The surface this nanobody covers on the Staphylococcus aureus phage antirepressor KilAC domain-containing protein joins a loop and helix near the N-terminus to the end of a helix and the tail at the C-terminus.

Target: MDGQRYYTTTEIAKEYELQARQLNKLLINEKVVVKDRCGYRLTTHNRERGLERVFVTTFMRSDGTPDESHSLKWTETGKQFIENLLESKGFEKGV

Starting nanobody: QVQLQESGGGLVQPGGSLRLSCAASGTFSTTKRLGWYRQAPGKERELVASISSSGDTLYAESVEGRFTISRDNVKNTLYLQMNSLKPEDTAMYYCRDYARKSWGQGTQVTVSS

Here is the predicted structure of the unmutated complex.
């Protein structure tokens, strides 16, 4: 790809003593992401700011229907955005 | 020397209620969040609830609607009201002030018939 480092929501959440589900809930409450049946994605307001990339995996359901899953990963800019948001809400990195 | 002291745990039947309290040596942070974490045997410690200095709350999905975090600025005390308790809530519960770097000993909550 472009050689850019990507971070999972799990990696970022762990630095703040959170589980990925808890960080995602905060991100939904702050209207940074939405969740649909395929996974998490940024709200329209936050797209095109260089914060994320969505990786798509296609698969076949047990009934033979094609489907896809989305894996949202954060760029360095996206990681910094999340860190600033968390710290503005009074969270702090552990250790 | 104890920095944070949790209390209020105990043995309770399913559907019961408990109120956890946390006292601190000195005052709680006025800029960082306060929170409750829990750890069940064999599991990682997880955030149960947190509250900001402005009163903004965040709850684990598994406890939302049943647990309420609050702080009493007069008594300098953090609370967790736990209603409709389930066996899955059995854990050691820890108070957290994000400005502090250490954990307390916790208070045990056991939900069993």
């Amino acid at each position: 790809m472009d050689g850019q480092r990507y971070y999972t929501t799990t990696e970022i959440a762990k630095e703040y003593e959170l589980q990925a589900r808890q960080l995602n809930k905060l991100l939904i409450n702050e209207k940074v992401v939405v969740k649909d049946r395929c996974g998490y994605r940024l709200t329209t307001h936050n797209r095109e700011r260089g914060l994320e990339r969505v990786f798509v995996t296609t698969f076949m359901r047990s009934d033979g229907t094609p489907d896809e899953s989305h894996s949202l990963k954060w760029t360095e800019t996206g990681k910094q955005f999340i860190e600033n948001l968390l710290e503005s809400k009074g969270f702090e990195k552990g250790v | 020397q104890v920095q944070l002291q949790e209390s209020g745990g105990g043995l309770v039947q399913p559907g019961g209620s408990l109120r956890l309290s946390c006292a601190a040596s000195g005052t709680f942070s006025t800029t960082k969040r306060l929170g409750w974490y829990r750890q069940a045997p064999g599991k990682e410690r997880e955030l149960v609830a947190s509250i900001s200095s402005s009163g903004d709350t965040l709850y684990a999905e598994s406890v939302e609607g049943r647990f309420t975090i609050s702080r009493d600025n007069v008594k300098n005390t953090l609370y967790l009201q736990m209603n409709s308790l389930k066996p899955e809530d059995t854990a050691m519960y820890y108070c957290r002030d994000y400005a502090r770097k250490s954990w307390g000993q916790g208070t045990q909550v056991t939900v069993s018939s």

Numbering runs sequentially along each chain, with no antibody scheme applied. The site comprises the target's loop around Glu17, its helical residues Gln22, Lys25 and Leu26, and the stretch from Lys89 onward. All structures and effects on binding here are computed, and none is measured. Each variant is made from and compared with the parent, the best design so far.

With R96E, in the binder's CDR3, the modelled interface deteriorates sharply. Arg96 forms a salt bridge with the target's Glu17, whereas the glutamate variant cannot be placed reliably. Two facing negative charges probably repel.

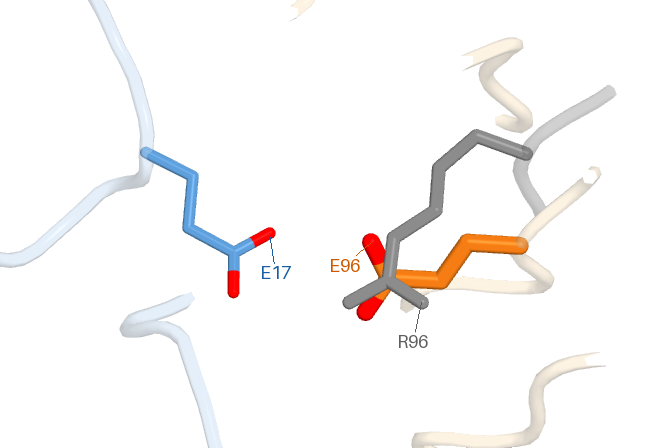
R96E beside the target's Glu17, with the old side chain gray, the new one orange and target residues blue. Each close-up shows one of several predicted models, with close polar atoms joined by dashes; the text follows the consensus of the predictions, so the two can differ.

L58V, in CDR2, makes the modelled interface deteriorate. Leu58 rests against the target's Lys25, and with valine the binding position becomes uncertain. The shorter, beta-branched side chain may not reach the helix.

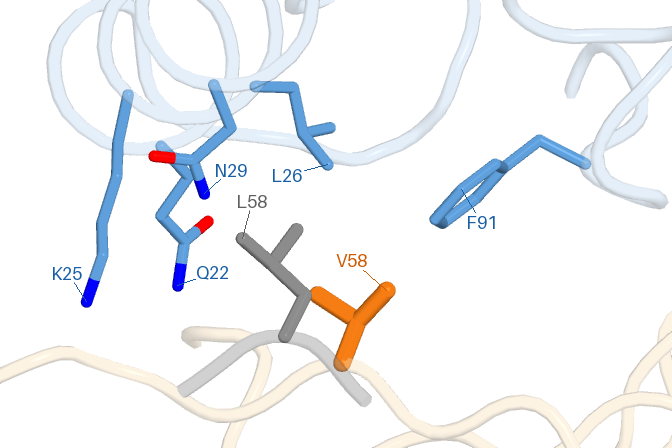
L58V with the target's Gln22, Lys25 and Leu26.

The CDR1 swap R33K brings a large deterioration in the model. Arg33 hydrogen-bonds to the backbone of the target's Lys89, lies against Lys89, Gly90 and Phe91, and shares a backbone hydrogen bond with Gly90. Lysine yields no dependable complex, suggesting that positive charge alone is insufficient.

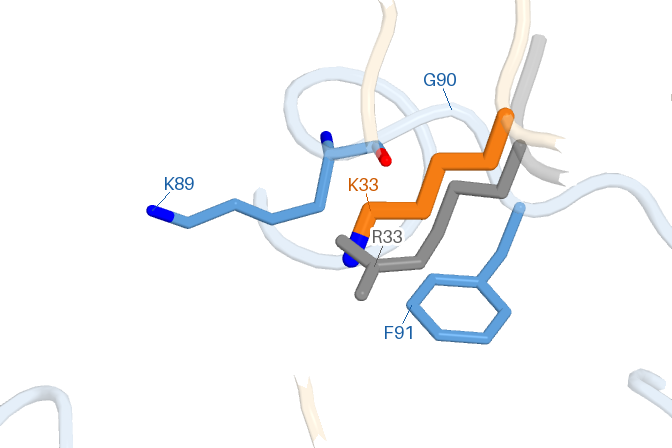
R33K with the target's Lys89, Gly90 and Phe91.

After S50A, in CDR2, the modelled interface deteriorates. Ser50 only grazes the target's Phe91, yet the alanine variant has no settled placement. So faint a contact does not explain the loss.

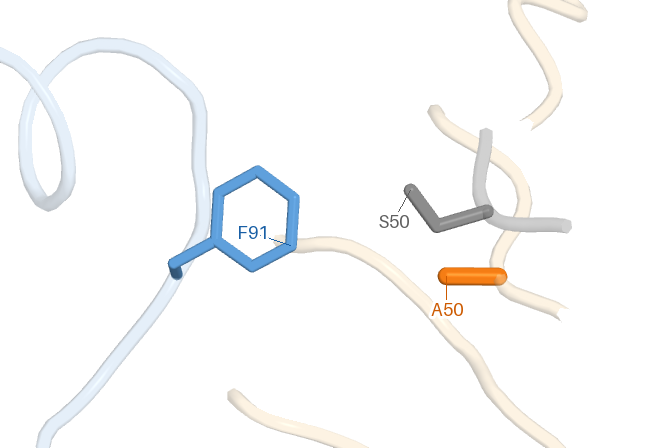
S50A near the target's Phe91.

With L58F, the modelled interface improves. Where leucine meets the target's Lys25, phenylalanine also reaches Gln22 and Leu26, and the binder's Trp103 gains contact with Glu17. A broad ring plausibly covers more of the helix's nonpolar surface. This variant becomes the parent.

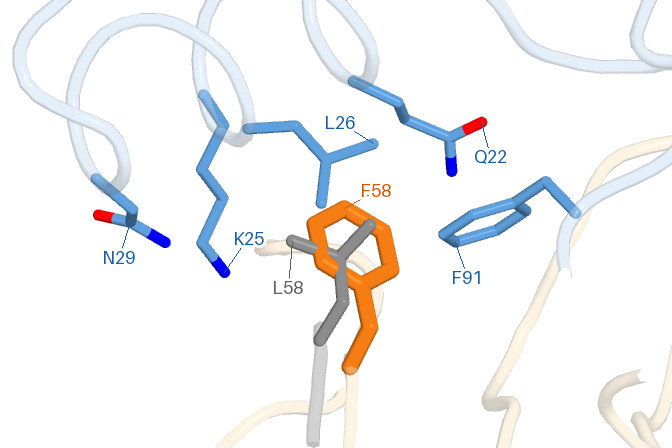
L58F with the target's Gln22, Lys25 and Leu26.

Pairing R33T with F58L makes the modelled interface deteriorate greatly. Thr33 keeps the hydrogen bonds to the target's Lys89 and Gly90 but no longer nestles against Lys89, while Leu58 touches Lys25 and Leu26 but misses Gln22. Either swap could contribute.

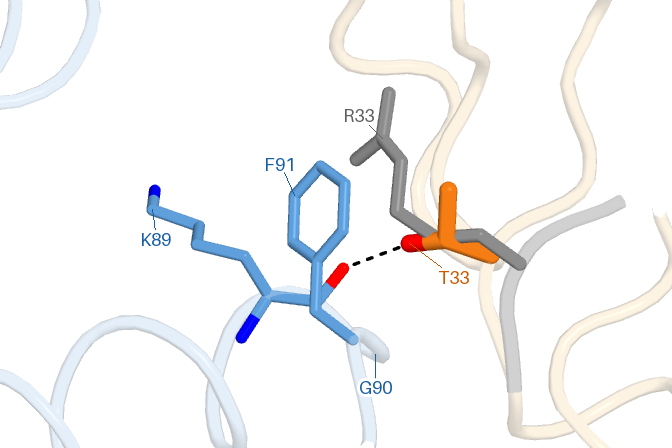
R33T with the target's Lys89, Gly90 and Phe91.

F58Q leads the modelled interface to deteriorate. Glutamine gives up the ring's hold on the target helix and merely brushes Leu26 and Phe91, probably being too slim and polar. Elsewhere, the binder's Glu46 trades a hydrogen bond to Gln19 for a salt bridge with Arg21.

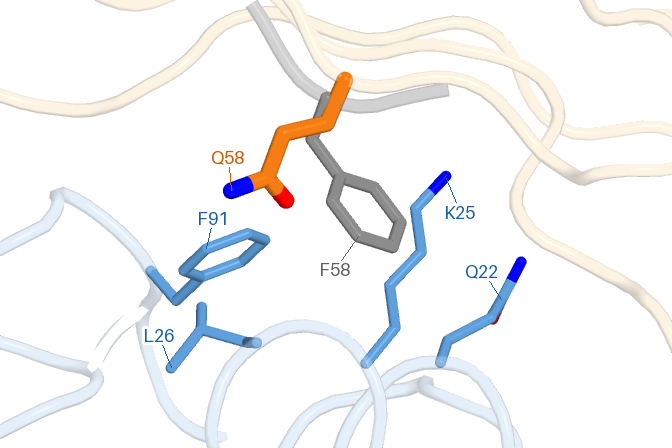
F58Q with the target's Gln22, Lys25, Leu26 and Phe91.

Under R33L, the modelled interface deteriorates markedly. Leucine retains the contacts with the target's Gly90 and Phe91 but loses Lys89, including the hydrogen bond, which its side chain cannot donate. The binder's Glu46 again switches from Gln19 to Arg21.

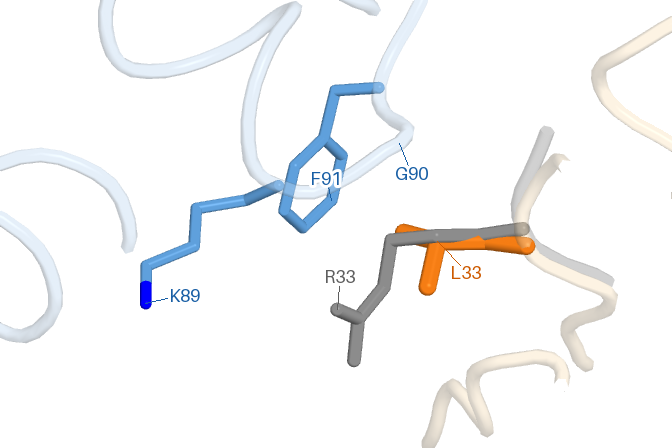
R33L with the target's Lys89, Gly90 and Phe91.

R33D produces a steep deterioration of the modelled interface. Arginine's contacts give way to an unreliable placement. The target's Lys89 ends a helix, where exposed backbone carbonyls would be expected to disfavor a short acidic side chain.

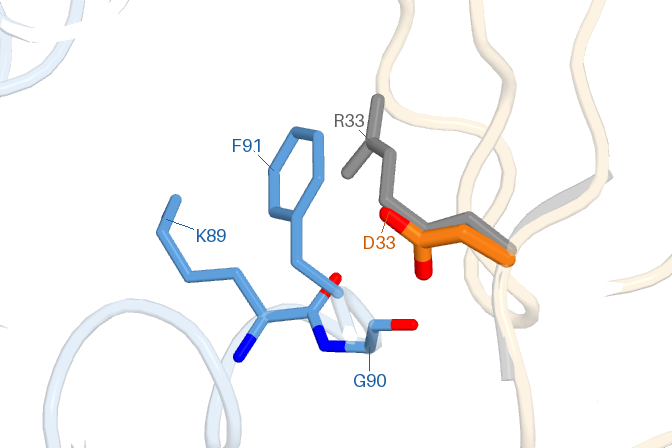
R33D laid onto the earlier design's pose, with the target's Lys89, Gly90 and Phe91.

The modelled interface deteriorates heavily with F58I. Isoleucine touches the target's Phe91 instead of Gln22, Lys25 and Leu26. Taken with valine, this suggests that hydrophobicity is not enough and that beta-branching suits the spot poorly.

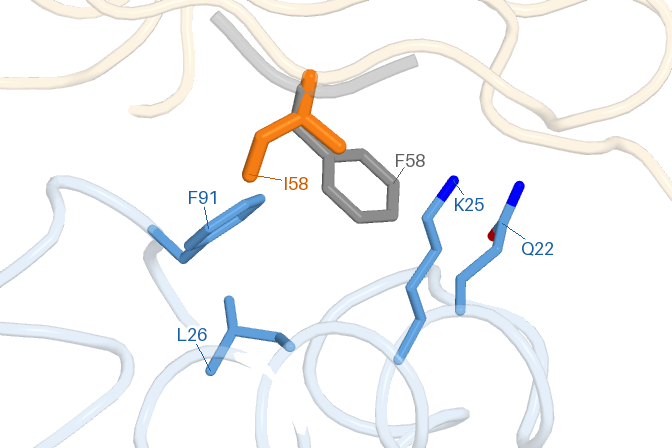
F58I with the target's Gln22, Lys25, Leu26 and Phe91.

When S50I accompanies R96S, the modelled interface deteriorates severely. Ser50's faint contact with the target's Phe91 and Arg96's salt bridge with Glu17 are replaced by no trustworthy arrangement. Crowding at 50 and lost reach at 96 are both possible, and cannot be separated.

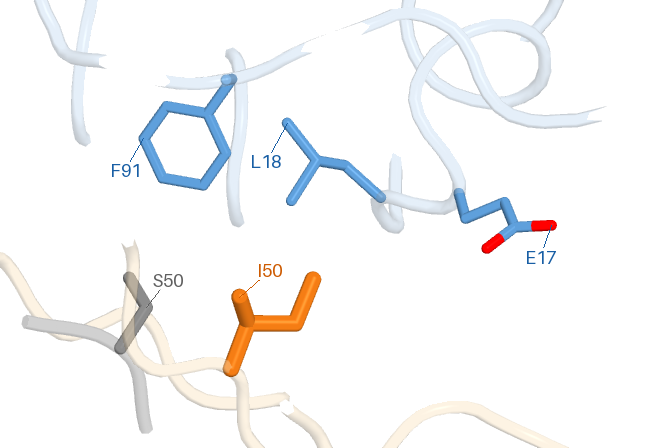
S50I with the target's Glu17, Leu18 and Phe91.

Combining R33L and Y98F causes a large deterioration in the model. Leu33 lies along the target's Lys89, Gly90 and Phe91 but lacks the hydrogen bond to Lys89. In CDR3, Phe98 keeps tyrosine's contact with Phe91 and loses Glu92, and the binder's Trp103 leaves Glu17. R33L is already very costly alone, so this says little about the tyrosine hydroxyl.

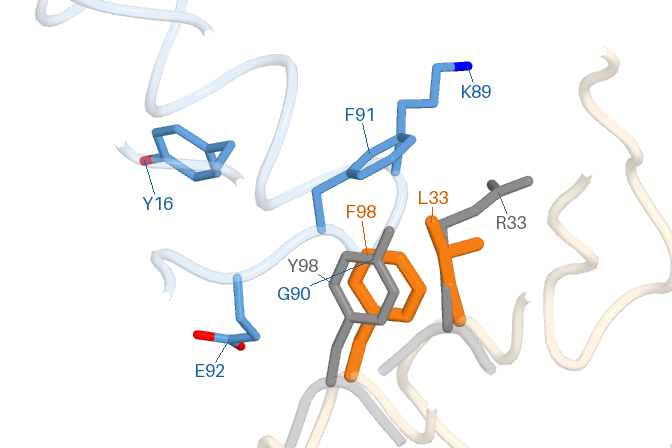
R33L and Y98F with the target's Lys89, Gly90, Phe91 and Glu92.

Given K32Q in CDR1 and A99Y in CDR3, the modelled interface improves. Lys32's salt bridge with the target's Glu92 is exchanged for Gln32's hydrogen bond to the Ser88 backbone and contact with Lys89 and Gly90. Tyr99, like alanine, just skims Glu92. The binder's Lys101 gains a hydrogen bond to the Lys93 backbone, while Trp103 loses Glu17, and Arg33 loses its packing against Lys89 and its backbone bond with Gly90. Neither swap can be credited alone, and both enter the parent.

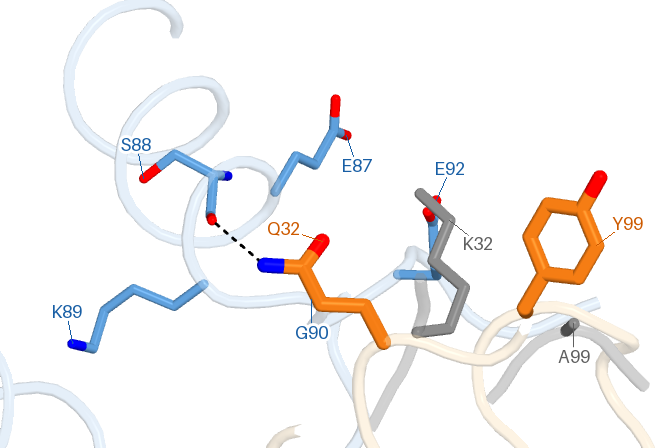
K32Q and A99Y with the target's Ser88, Lys89, Gly90 and Glu92.

F58D together with Y98S makes the modelled interface deteriorate drastically. Asp58 forms a salt bridge with the target's Lys25 but surrenders the ring's packing. Ser98 loses Phe91 and scarcely reaches Glu92, and the binder's Gln32 loses its bond to Ser88. An added charge pair apparently cannot offset the removal of both rings.

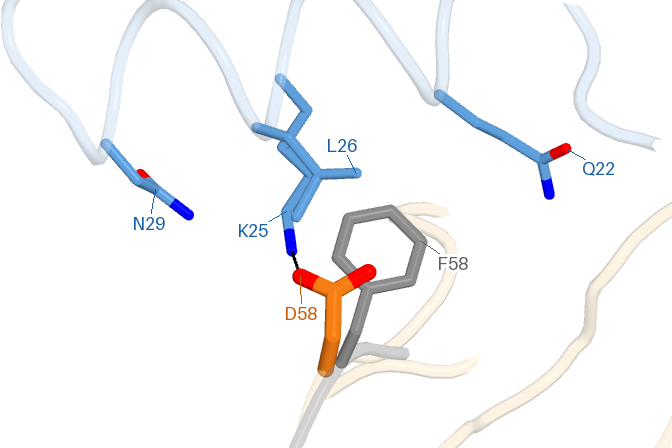
F58D with the target's Gln22, Lys25 and Leu26.

With R96L, the modelled interface improves. Leucine abandons the salt bridge to the target's Glu17 and settles against Val95. The binder's framework Arg45 now pairs with Glu17, and Trp103 contacts both Glu17 and Val95. Leucine seems to offer the tail a nonpolar partner while the acid finds a countercharge elsewhere. The swap is carried into the parent.

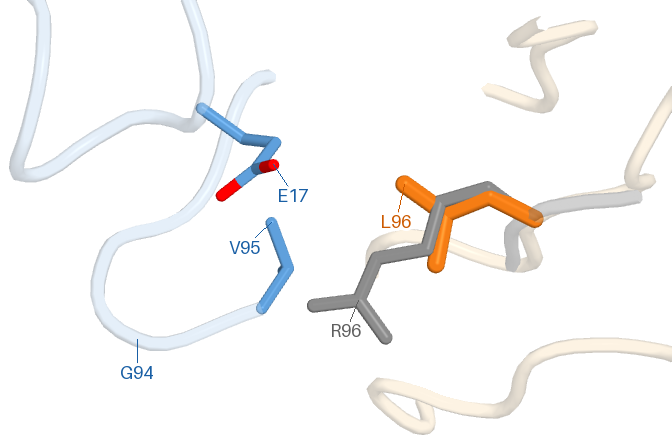
R96L with the target's Glu17, Gly94 and Val95.

Y98R sends the modelled interface into a sharp deterioration. Tyr98 sits against the target's Phe91, while the arginine variant has no well-defined position. Despite nearby acids, a flexible cation appears a poor substitute for an aromatic ring.

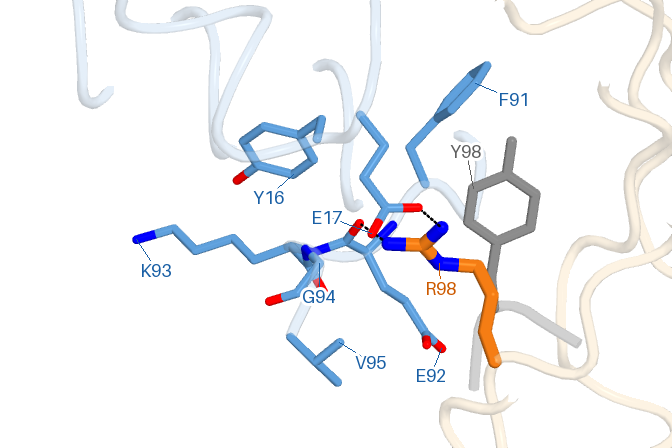
Y98R with the target's Glu17, Phe91 and Glu92.

Y59E, in CDR2, leaves the modelled interface essentially unchanged. Both residues hydrogen-bond to the target's Lys25 through their own backbone, which probably explains the tolerance. The binder's Gln32 gains contact with Lys89, but the parent stays.

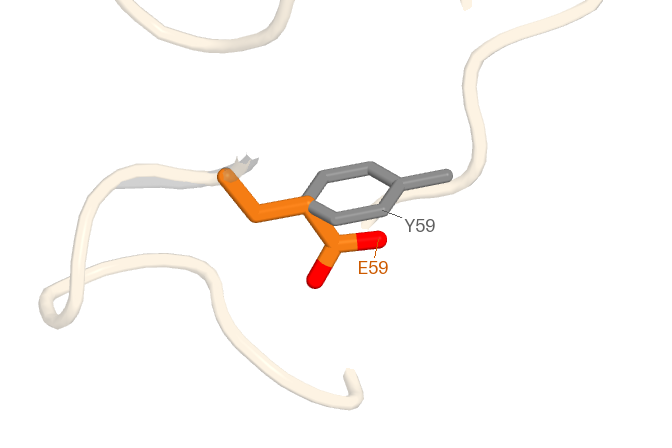
Y59E, with no target residue close enough to be drawn.

The best design overall carries K32Q, L58F, R96L and A99Y. Its modelled interface is confidently placed and greatly improved over the start.

Final nanobody: QVQLQESGGGLVQPGGSLRLSCAASGTFSTTQRLGWYRQAPGKERELVASISSSGDTFYAESVEGRFTISRDNVKNTLYLQMNSLKPEDTAMYYCLDYYRKSWGQGTQVTVSS

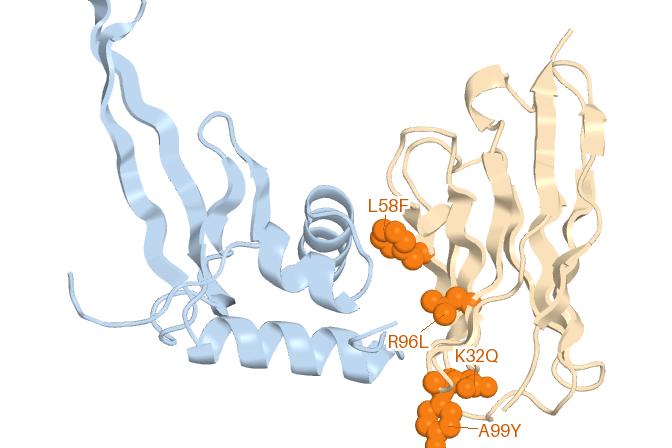
The final complex, with the target pale blue, the binder pale orange and side chains that differ from the start as orange spheres.

For this target, the predictions favor arginine at binder position 33, bonding to the target's Lys89 backbone, phenylalanine at 58 across Gln22, Lys25 and Leu26, leucine at 96 against Val95, and tyrosine at 98 against Phe91. They also favor keeping Ser50, and taking Gln32 and Tyr99 as a pair, while position 59 tolerates glutamate. The binder's Tyr37, Arg45 and Trp103 meet Glu17, Leu47 meets Leu18, and Glu64 pairs with Lys25, though none of these positions is varied. The predictions argue against replacing Arg33, even with lysine, against beta-branched or polar side chains at 58, against an acid at 96, and against arginine at 98.